Q: What surface does this nanobody cover on its target, a nuclear transport factor 2 family protein from Colwellia?

The target sequence: MAIYTPNAHVMSGDKKITSDNLAIKKYWTPNKESQWQLISYTVISEELIIEGNMASDIGYYTGDSQYQEGRKREFNGAYVIVWRKIDGVWLIHLDMWNSSK

The starting binder: QVQLVESGGGLVQPGGSLRLSCAASGFLFNAPAMAWFRQAPGKEREGVSWLIVRFNSTTYVDSVKDRFTISRHNANNTVYLQMNMLKPEDTAIYYCAAYYIGGGAPSGGGLVYWGQGTQVTVSS

Predicted structure:
């Protein structure tokens, strides 16, 4: 996946660490057949610390999705993204979030 | 309603250039990542270029590297794809996408919002 480092990790809250490139690609592969549409999304950055070729990025997210034109569903949580700069380009090395309701 | 609207497609000769525009309304311009995808007839939709907004980091699929440039312009809430040295194999419908990374989706996976697409045809 072009926005992740070659050996990236994704932790989606199921107590597993996903490091397989195909699994990470599948996670971000757009699902054009999805019945859910995003109708709002906000990121509130809490802290960004940059040390050399690594960065620690933490914050909160909140949003609403709508199933077709019916029920809305609020989602929110906190995230941690560890970035690495490789060949002058910042990429995601670790992507973890902890969903609230 | 919020939406991504692509424009700038058309018919161009091999070696030519086009600039695609993706106008984002509402919260979509503030997505953590923006991307261009393309879908050729009979093929799956494939990623072309990605922009990670936090660091203005850009990446490209190898087949378009050094020919395509993704950029983001705050003044008009628009993401562009500059396409140079176009080849017949670049013929496809090009889609803009907004990625919501770093958060869980209600139905699993990341949330991605799509535009409607713009046709690019490269032919003599």
């Amino acid at each position: 996946m072009a926005i992740y480092t070659p050996n990236a990790h994704v932790m989606s809250g199921d107590k597993k660490i996903t490091s397989d490139n195909l699994a990470i690609k599948k996670y971000w592969t757009p699902n054009k057949e999805s019945q859910w549409q995003l109708i709002s999304y906000t990121v509130i950055s809490e802290e960004l610390i940059i040390e050399g070729n690594m960065a620690s990025d933490i914050g909160y997210y909140t949003g609403d999705s709508q199933y077709q034109e019916g029920r809305k569903r609020e989602f929110n949580g906190a995230y941690v993204i560890v970035w690495r700069k490789i060949d002058g380009v910042w990429l995601i090395h670790l992507d973890m979030w902890n969903s609230s309701k | 309603q919020v939406q991504l609207v692509e424009s700038g497609g058309g018919l161009v000769q091999p070696g030519g250039s086009l600039r695609l525009s993706c106008a984002a309304s509402g919260f979509l311009f503030n997505a953590p990542a923006m991307a261009w995808f393309r879908q050729a007839p009979g093929k799956e939709r494939e990623g072309v270029s990605w922009l990670i907004v936090r660091f203005n980091s850009t990446t490209y699929v190898d087949s378009v590297k050094d020919r395509f440039t993704i950029s983001r312009h705050n003044a008009n809430n628009t993401v562009y794809l500059q396409m140079n040295m176009l080849k017949p194999e670049d013929t496809a419908i090009y889609y803009c996408a907004a990625y919501y990374i770093g958060g869980g989706a209600p139905s699993g996976g990341g949330l991605v919002y799509w535009g409607q697409g713009t046709q690019v045809t490269v032919s003599s």

A: A largely hydrophobic stretch of strands, plus a helix and the N-terminus. Binder CDR1 lies along target L38 to Y41, CDR2 meets I3, W83 and W90, and CDR3 reaches Y27, W28 and F75. Numbering is sequential, with no antibody scheme. All structures and binding effects here are computed, not measured.

Q: What's the predicted effect of changing binder G to L at position 104, P to H at 106 and G to I at 109?

A: Neutral. The binder shifts, and H106 trades target R73 and F75 for W97, while the other two only graze the surface. None is kept.

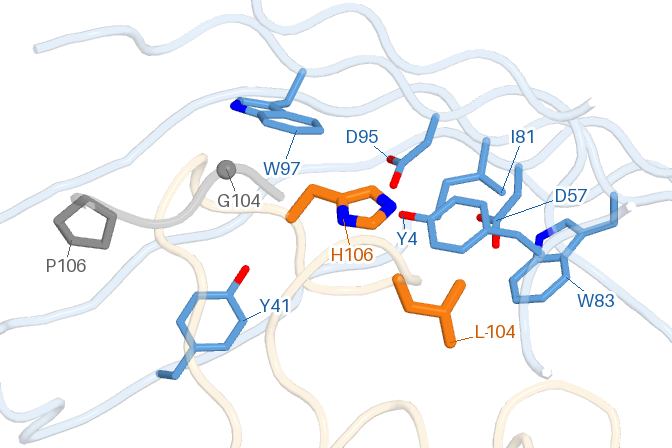
P106H and G104L near target I81 and W97, with the old binder overlaid on the new pose; old side chains are gray, new ones orange and target residues blue. These views use one predicted model apiece and draw its polar contacts as dashes; the text follows the consensus of the predictions, so the two can differ.

Q: Does Y to F at position 99 hurt binding?

A: No, it is predicted to help, and is kept. F99 retains target M1 and adds W28. Losing the hydroxyl probably suits these nonpolar neighbors.

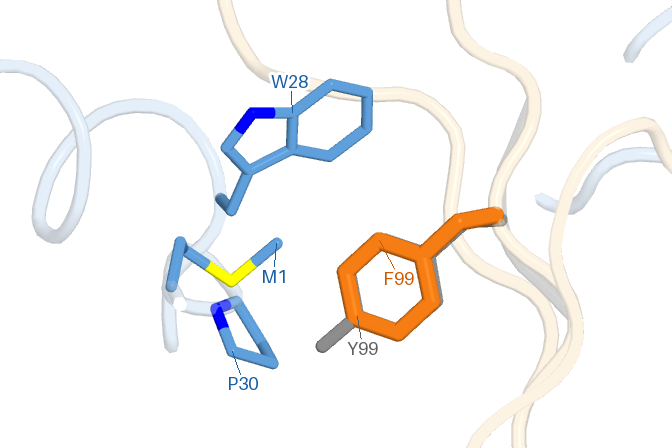
Y99F beside target M1, W28 and P30.

Q: Tell me whether T to V at position 58, Y to F at 100 and G to Y at 109 do better or worse than the best design so far.

A: Neither; predicted binding is about equal, so they are dropped. F100 loses target L38, Y109 gains N31, and V58 still just brushes V89.

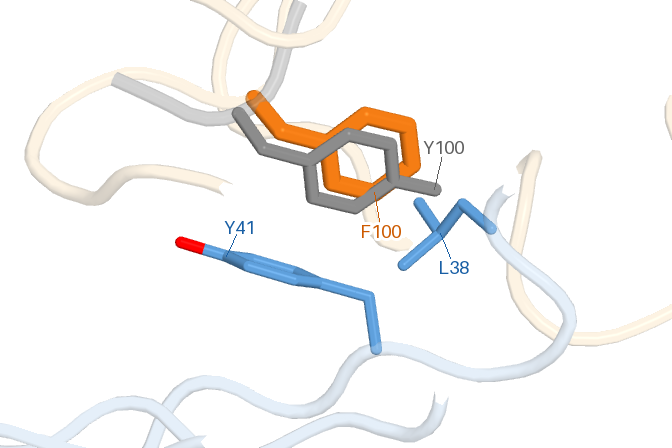
Y100F beside target L38 and Y41.

Q: Might S to R at position 57, G to S at 103 and G to A at 109 be expected to bind more poorly?

A: Yes, far poorer binding is expected. S103 gains hydrogen bonds to target Y41 and D95, but R57 loses the one to W90's backbone. The binder shifts, and its W50 leaves target A2 and I3. The new bonds apparently cannot offset a displaced CDR2.

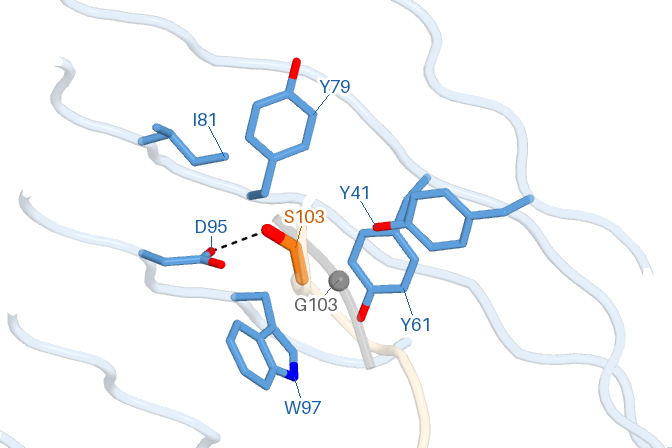
G103S among target Y41, Y61, D95 and W97.

Q: Does Y to F at position 100, alone, weaken binding?

A: Yes, in the prediction. The ring keeps target Y41 but loses L38, and neighboring binder I101 loses target W28 and W83, suggesting a less well seated loop.

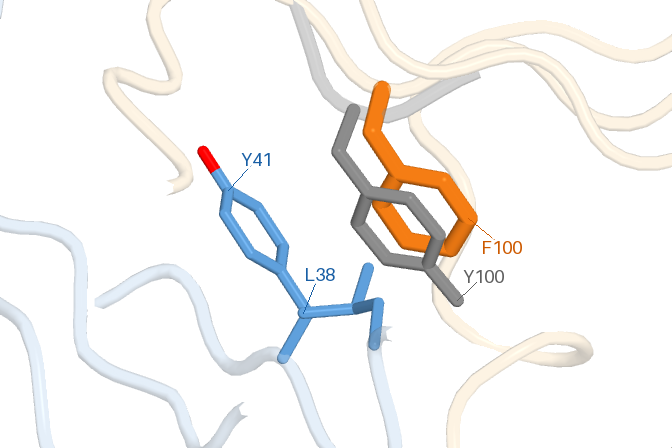
Y100F with target L38 and Y41.

Q: What's the predicted effect of F to S at position 29, I to V at 52 and G to P at 108?

A: Neutral, so none stays. Position 29 makes no lasting contact either way, and V52 retains target I3 and W83. P108 gains a backbone hydrogen bond to target S34, while binder G110 loses its bond to Y27.

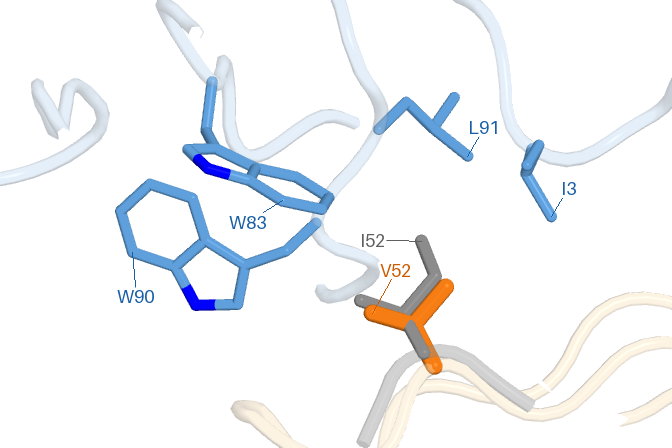
I52V near target I3 and W83.

Q: Does T to F at position 59 hurt binding?

A: Yes, it is predicted to. The ring reaches target I3, V89 and L91, but threonine's hydrogen bond to the A2 backbone goes, as does binder S57's to W90. Those bonds may matter more than extra hydrophobic contact.

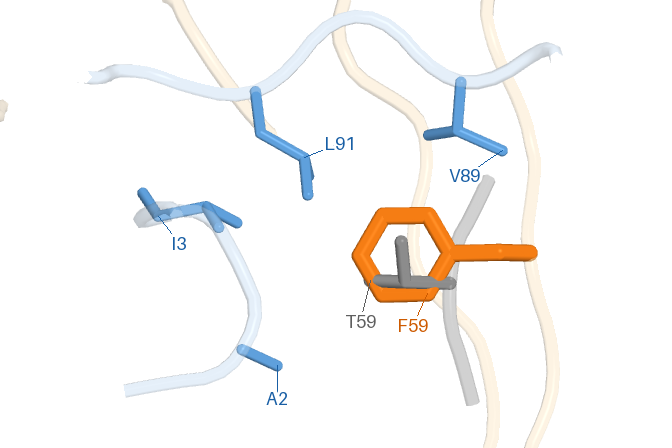
T59F among target A2, I3, V89 and L91.

Q: Is binding better or worse with F to S at position 55, G to I at 103 and G to Q at 104?

A: Far worse, by prediction, with no reliable placement of the binder. F55 had rested against target W83 and W90, and both glycines lay near Y61 and W97. Lost aromatic contact or crowding could each be responsible.

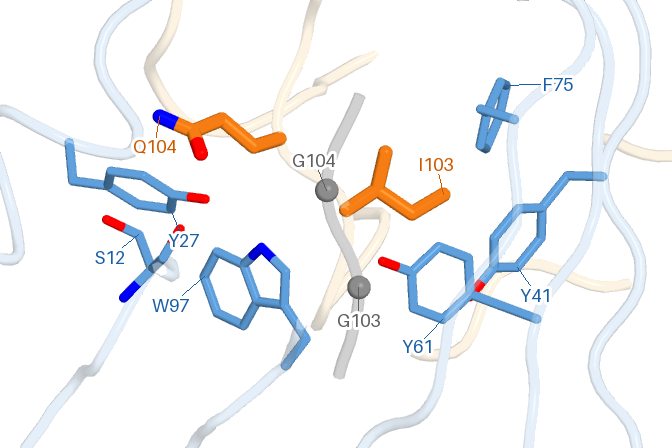
G103I and G104Q near target Y27, Y61 and W97.

Q: Might G to L at position 109 be expected to bind more poorly?

A: Yes, poorer binding is expected. Glycine skimmed target Y27; leucine meets W36, Q37, L38, S65 and F75. But binder F99 loses target W28 and T59 loses its hydrogen bond, so the local gain seems to cost contacts elsewhere.

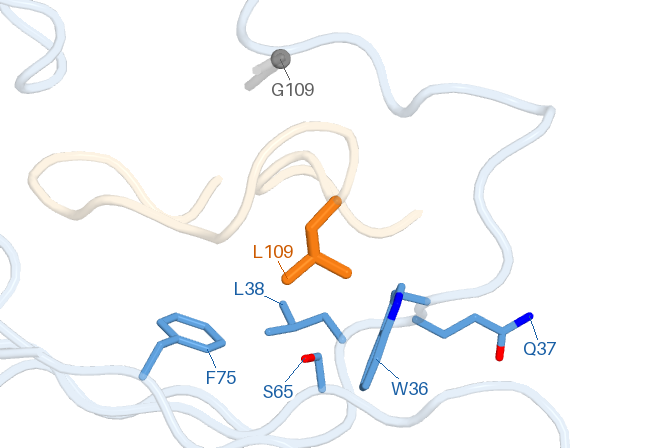
L109 near target W36, L38 and F75, with the old binder and its G109 overlaid.

Q: Does Y to K at position 100 weaken binding?

A: Yes, the model says so. Lysine still lies against target L38 and Y41, but binder F99 and I101 both lose W28. A flexible, charged chain may support the loop less well.

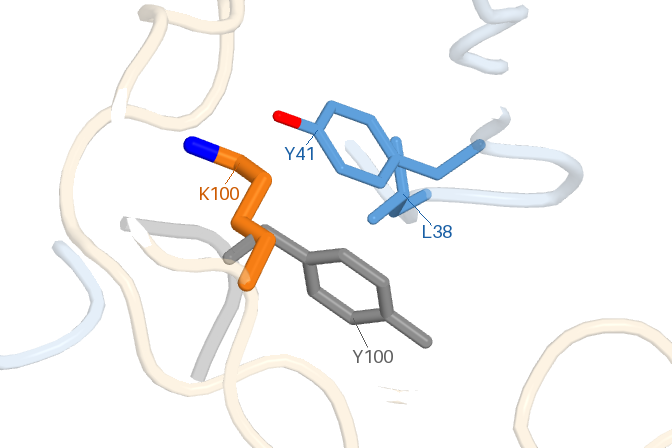
Y100K beside target L38 and Y41.

Q: What's the predicted effect of P to F at position 32, I to T at 101 and A to L at 105?

A: Positive, and all three carry forward. Proline had no lasting contact, but F32 meets target I81, W83 and I92, which I101 used to cover. T101 instead touches Y79 and hydrogen-bonds to Y41 through its backbone, while L105 just brushes S65. It looks like a handover of the hydrophobic patch, though no mutation is isolated.

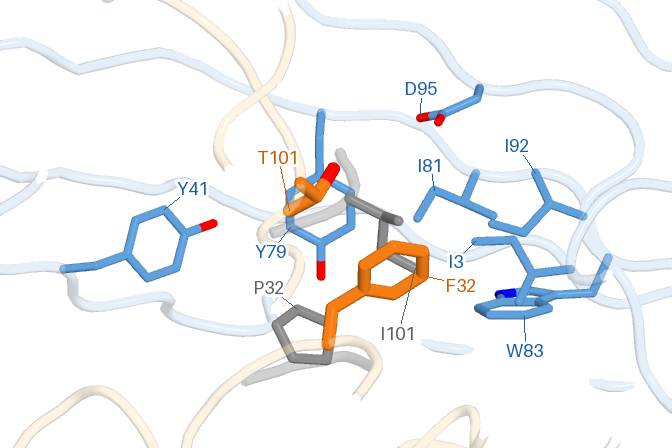
P32F and I101T among target Y41, Y79, I81, W83 and I92.

Q: Do F to Y at position 27, F to N at 55 and S to A at 57 hurt binding?

A: Yes, severely in the prediction, which finds no dependable binding arrangement. F27 had lain along target L38 to Y41, F55 against I50, W83 and W90, and S57 had bonded to W90's backbone. The mutant alters all three at once, so blame is uncertain.

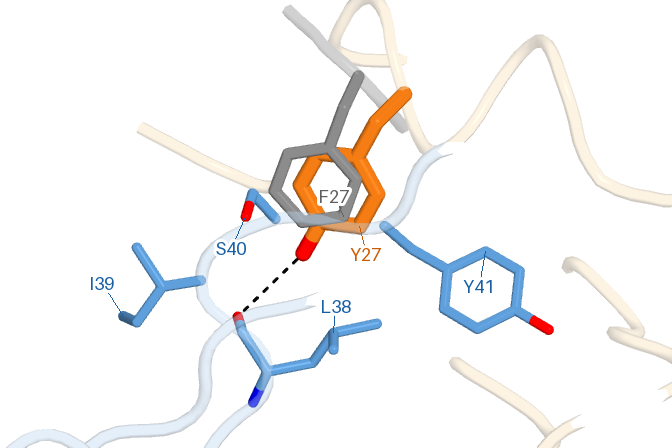
F27Y along target L38, I39, S40 and Y41.

Q: Tell me whether G to P at position 108 does better or worse than the best design so far.

A: Worse, as modelled. Proline makes only glancing contact with target Y27, while binder G109 loses its backbone bond to Y27 and P106 leaves R73. Its rigidity may reshape this turn.

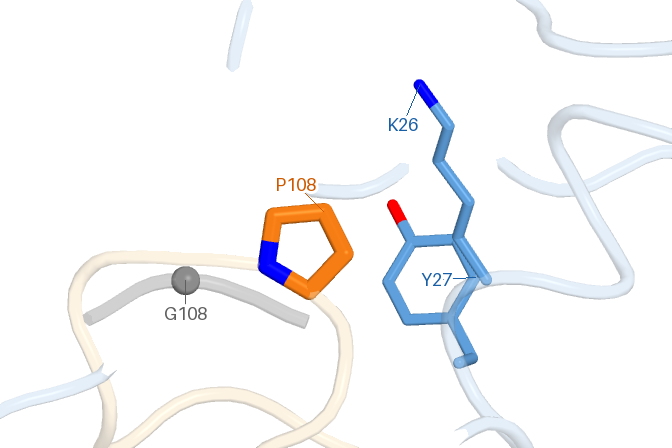
G108P near target K26 and Y27, with the old binder overlaid.

Q: Might T to A at position 59, Y to F at 100 and G to D at 104 be expected to bind more poorly?

A: Yes, poorer binding is expected. F100 keeps target L38 and Y41, and D104 hydrogen-bonds to Y27, but binder G109 loses its own bond there. A59 cannot bond to target A2, echoing the loss with F59.

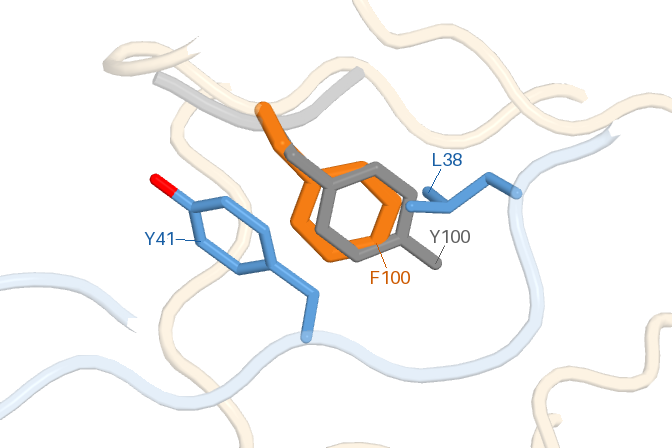
Y100F next to target L38 and Y41.

Q: Does L to G at position 111 weaken binding?

A: Yes, it is predicted to. Leucine sat against target Y41 and F75, whereas glycine merely skims W28, probably leaving those rings less covered. Binder F27 also loses target I39 and S40.

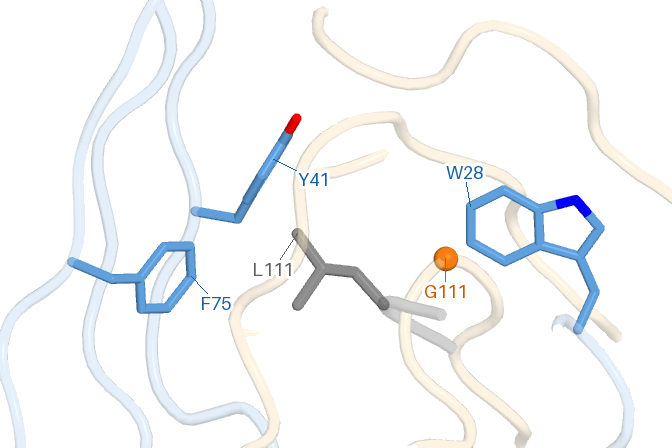
L111G near target W28, Y41 and F75.

Q: What's the predicted effect of I to F at position 52, F to S at 55 and L to G at 111?

A: Strongly negative. The binder shifts, F52 takes over target I50 and W90, S55 keeps little contact, and G111 again gives up Y41 and F75. The drop exceeds that for G111 alone, implicating the CDR2 pair.

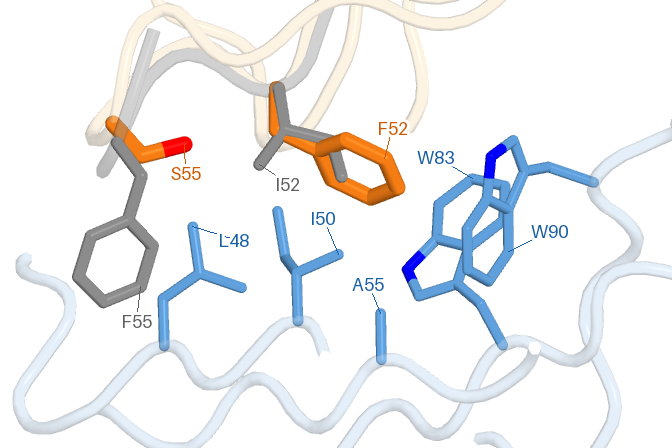
I52F and F55S near target I50, W83 and W90, with the old binder overlaid.

Q: Do F to D at position 29, I to L at 52 and Y to F at 100 hurt binding?

A: No, they are predicted to help, and are kept. L52 adds target L91 to I3 and W83, and F100 retains L38 and Y41. D29 makes no lasting contact, but binder N30 now touches target V43 and bonds to Y41's backbone. F100 alone did worse in an earlier background, and credit here cannot be assigned.

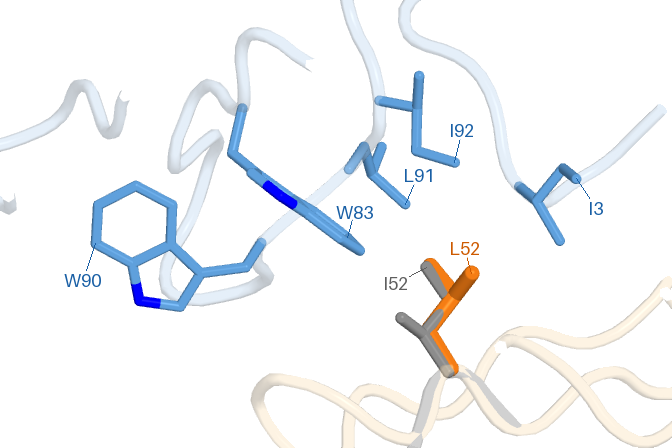
I52L among target I3, W83 and L91.

Q: Does F to W at position 100 leave binding better or worse?

A: Worse, by prediction. Tryptophan still meets target L38 and Y41, but binder T101 loses Y79 and P106 loses R73. The larger ring may nudge the loop out of place.

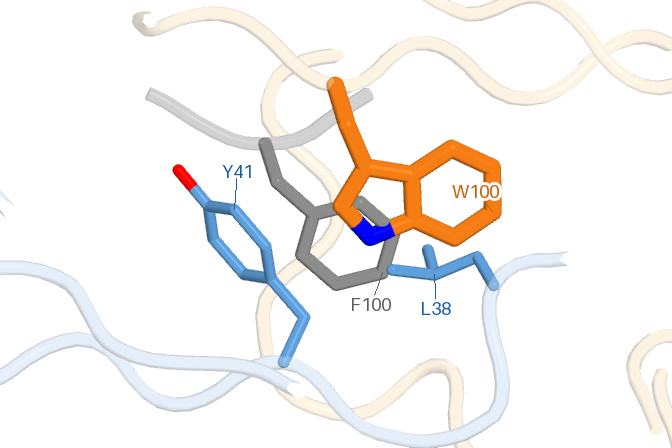
F100W beside target L38 and Y41.

Q: Which design comes out best overall?

A: The one with D29, F32, L52, F99, F100, T101 and L105, predicted to bind far better than the start, with a confidently modelled interface.

Its sequence: QVQLVESGGGLVQPGGSLRLSCAASGFLDNAFAMAWFRQAPGKEREGVSWLLVRFNSTTYVDSVKDRFTISRHNANNTVYLQMNMLKPEDTAIYYCAAFFTGGGLPSGGGLVYWGQGTQVTVSS

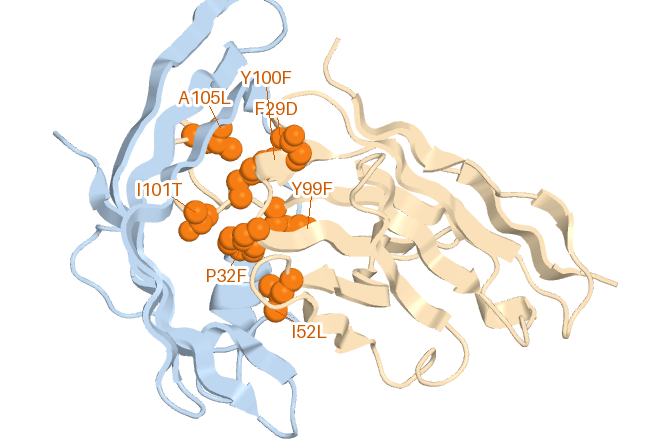
The final complex, with the target pale blue, the binder pale orange and side chains that differ from the start as orange spheres.

Q: What does this target want from a binder?

A: The predictions favor hydrophobic side chains on its aromatic patches: binder F99 at target M1 and W28, and L111 at Y41 and F75, both supported by single mutations. The best design also sets F27 along target L38 to Y41, F32 against I3, W28 and I92, and L52 and F55 around W83. Position 100 suits Y or F, depending on its surroundings.

Small polar residues at binder 57 and 59 supply hydrogen bonds to the target backbone, as does N30, while the CDR3 backbone bonds to target Y27, Y41 and Y61.

The predictions disfavor F at binder position 59, K or W at 100, P at 108, L at 109 and G at 111. Every mutant lacking F55 fares far worse, though always alongside other mutations. New contacts often fail to pay when existing ones are lost.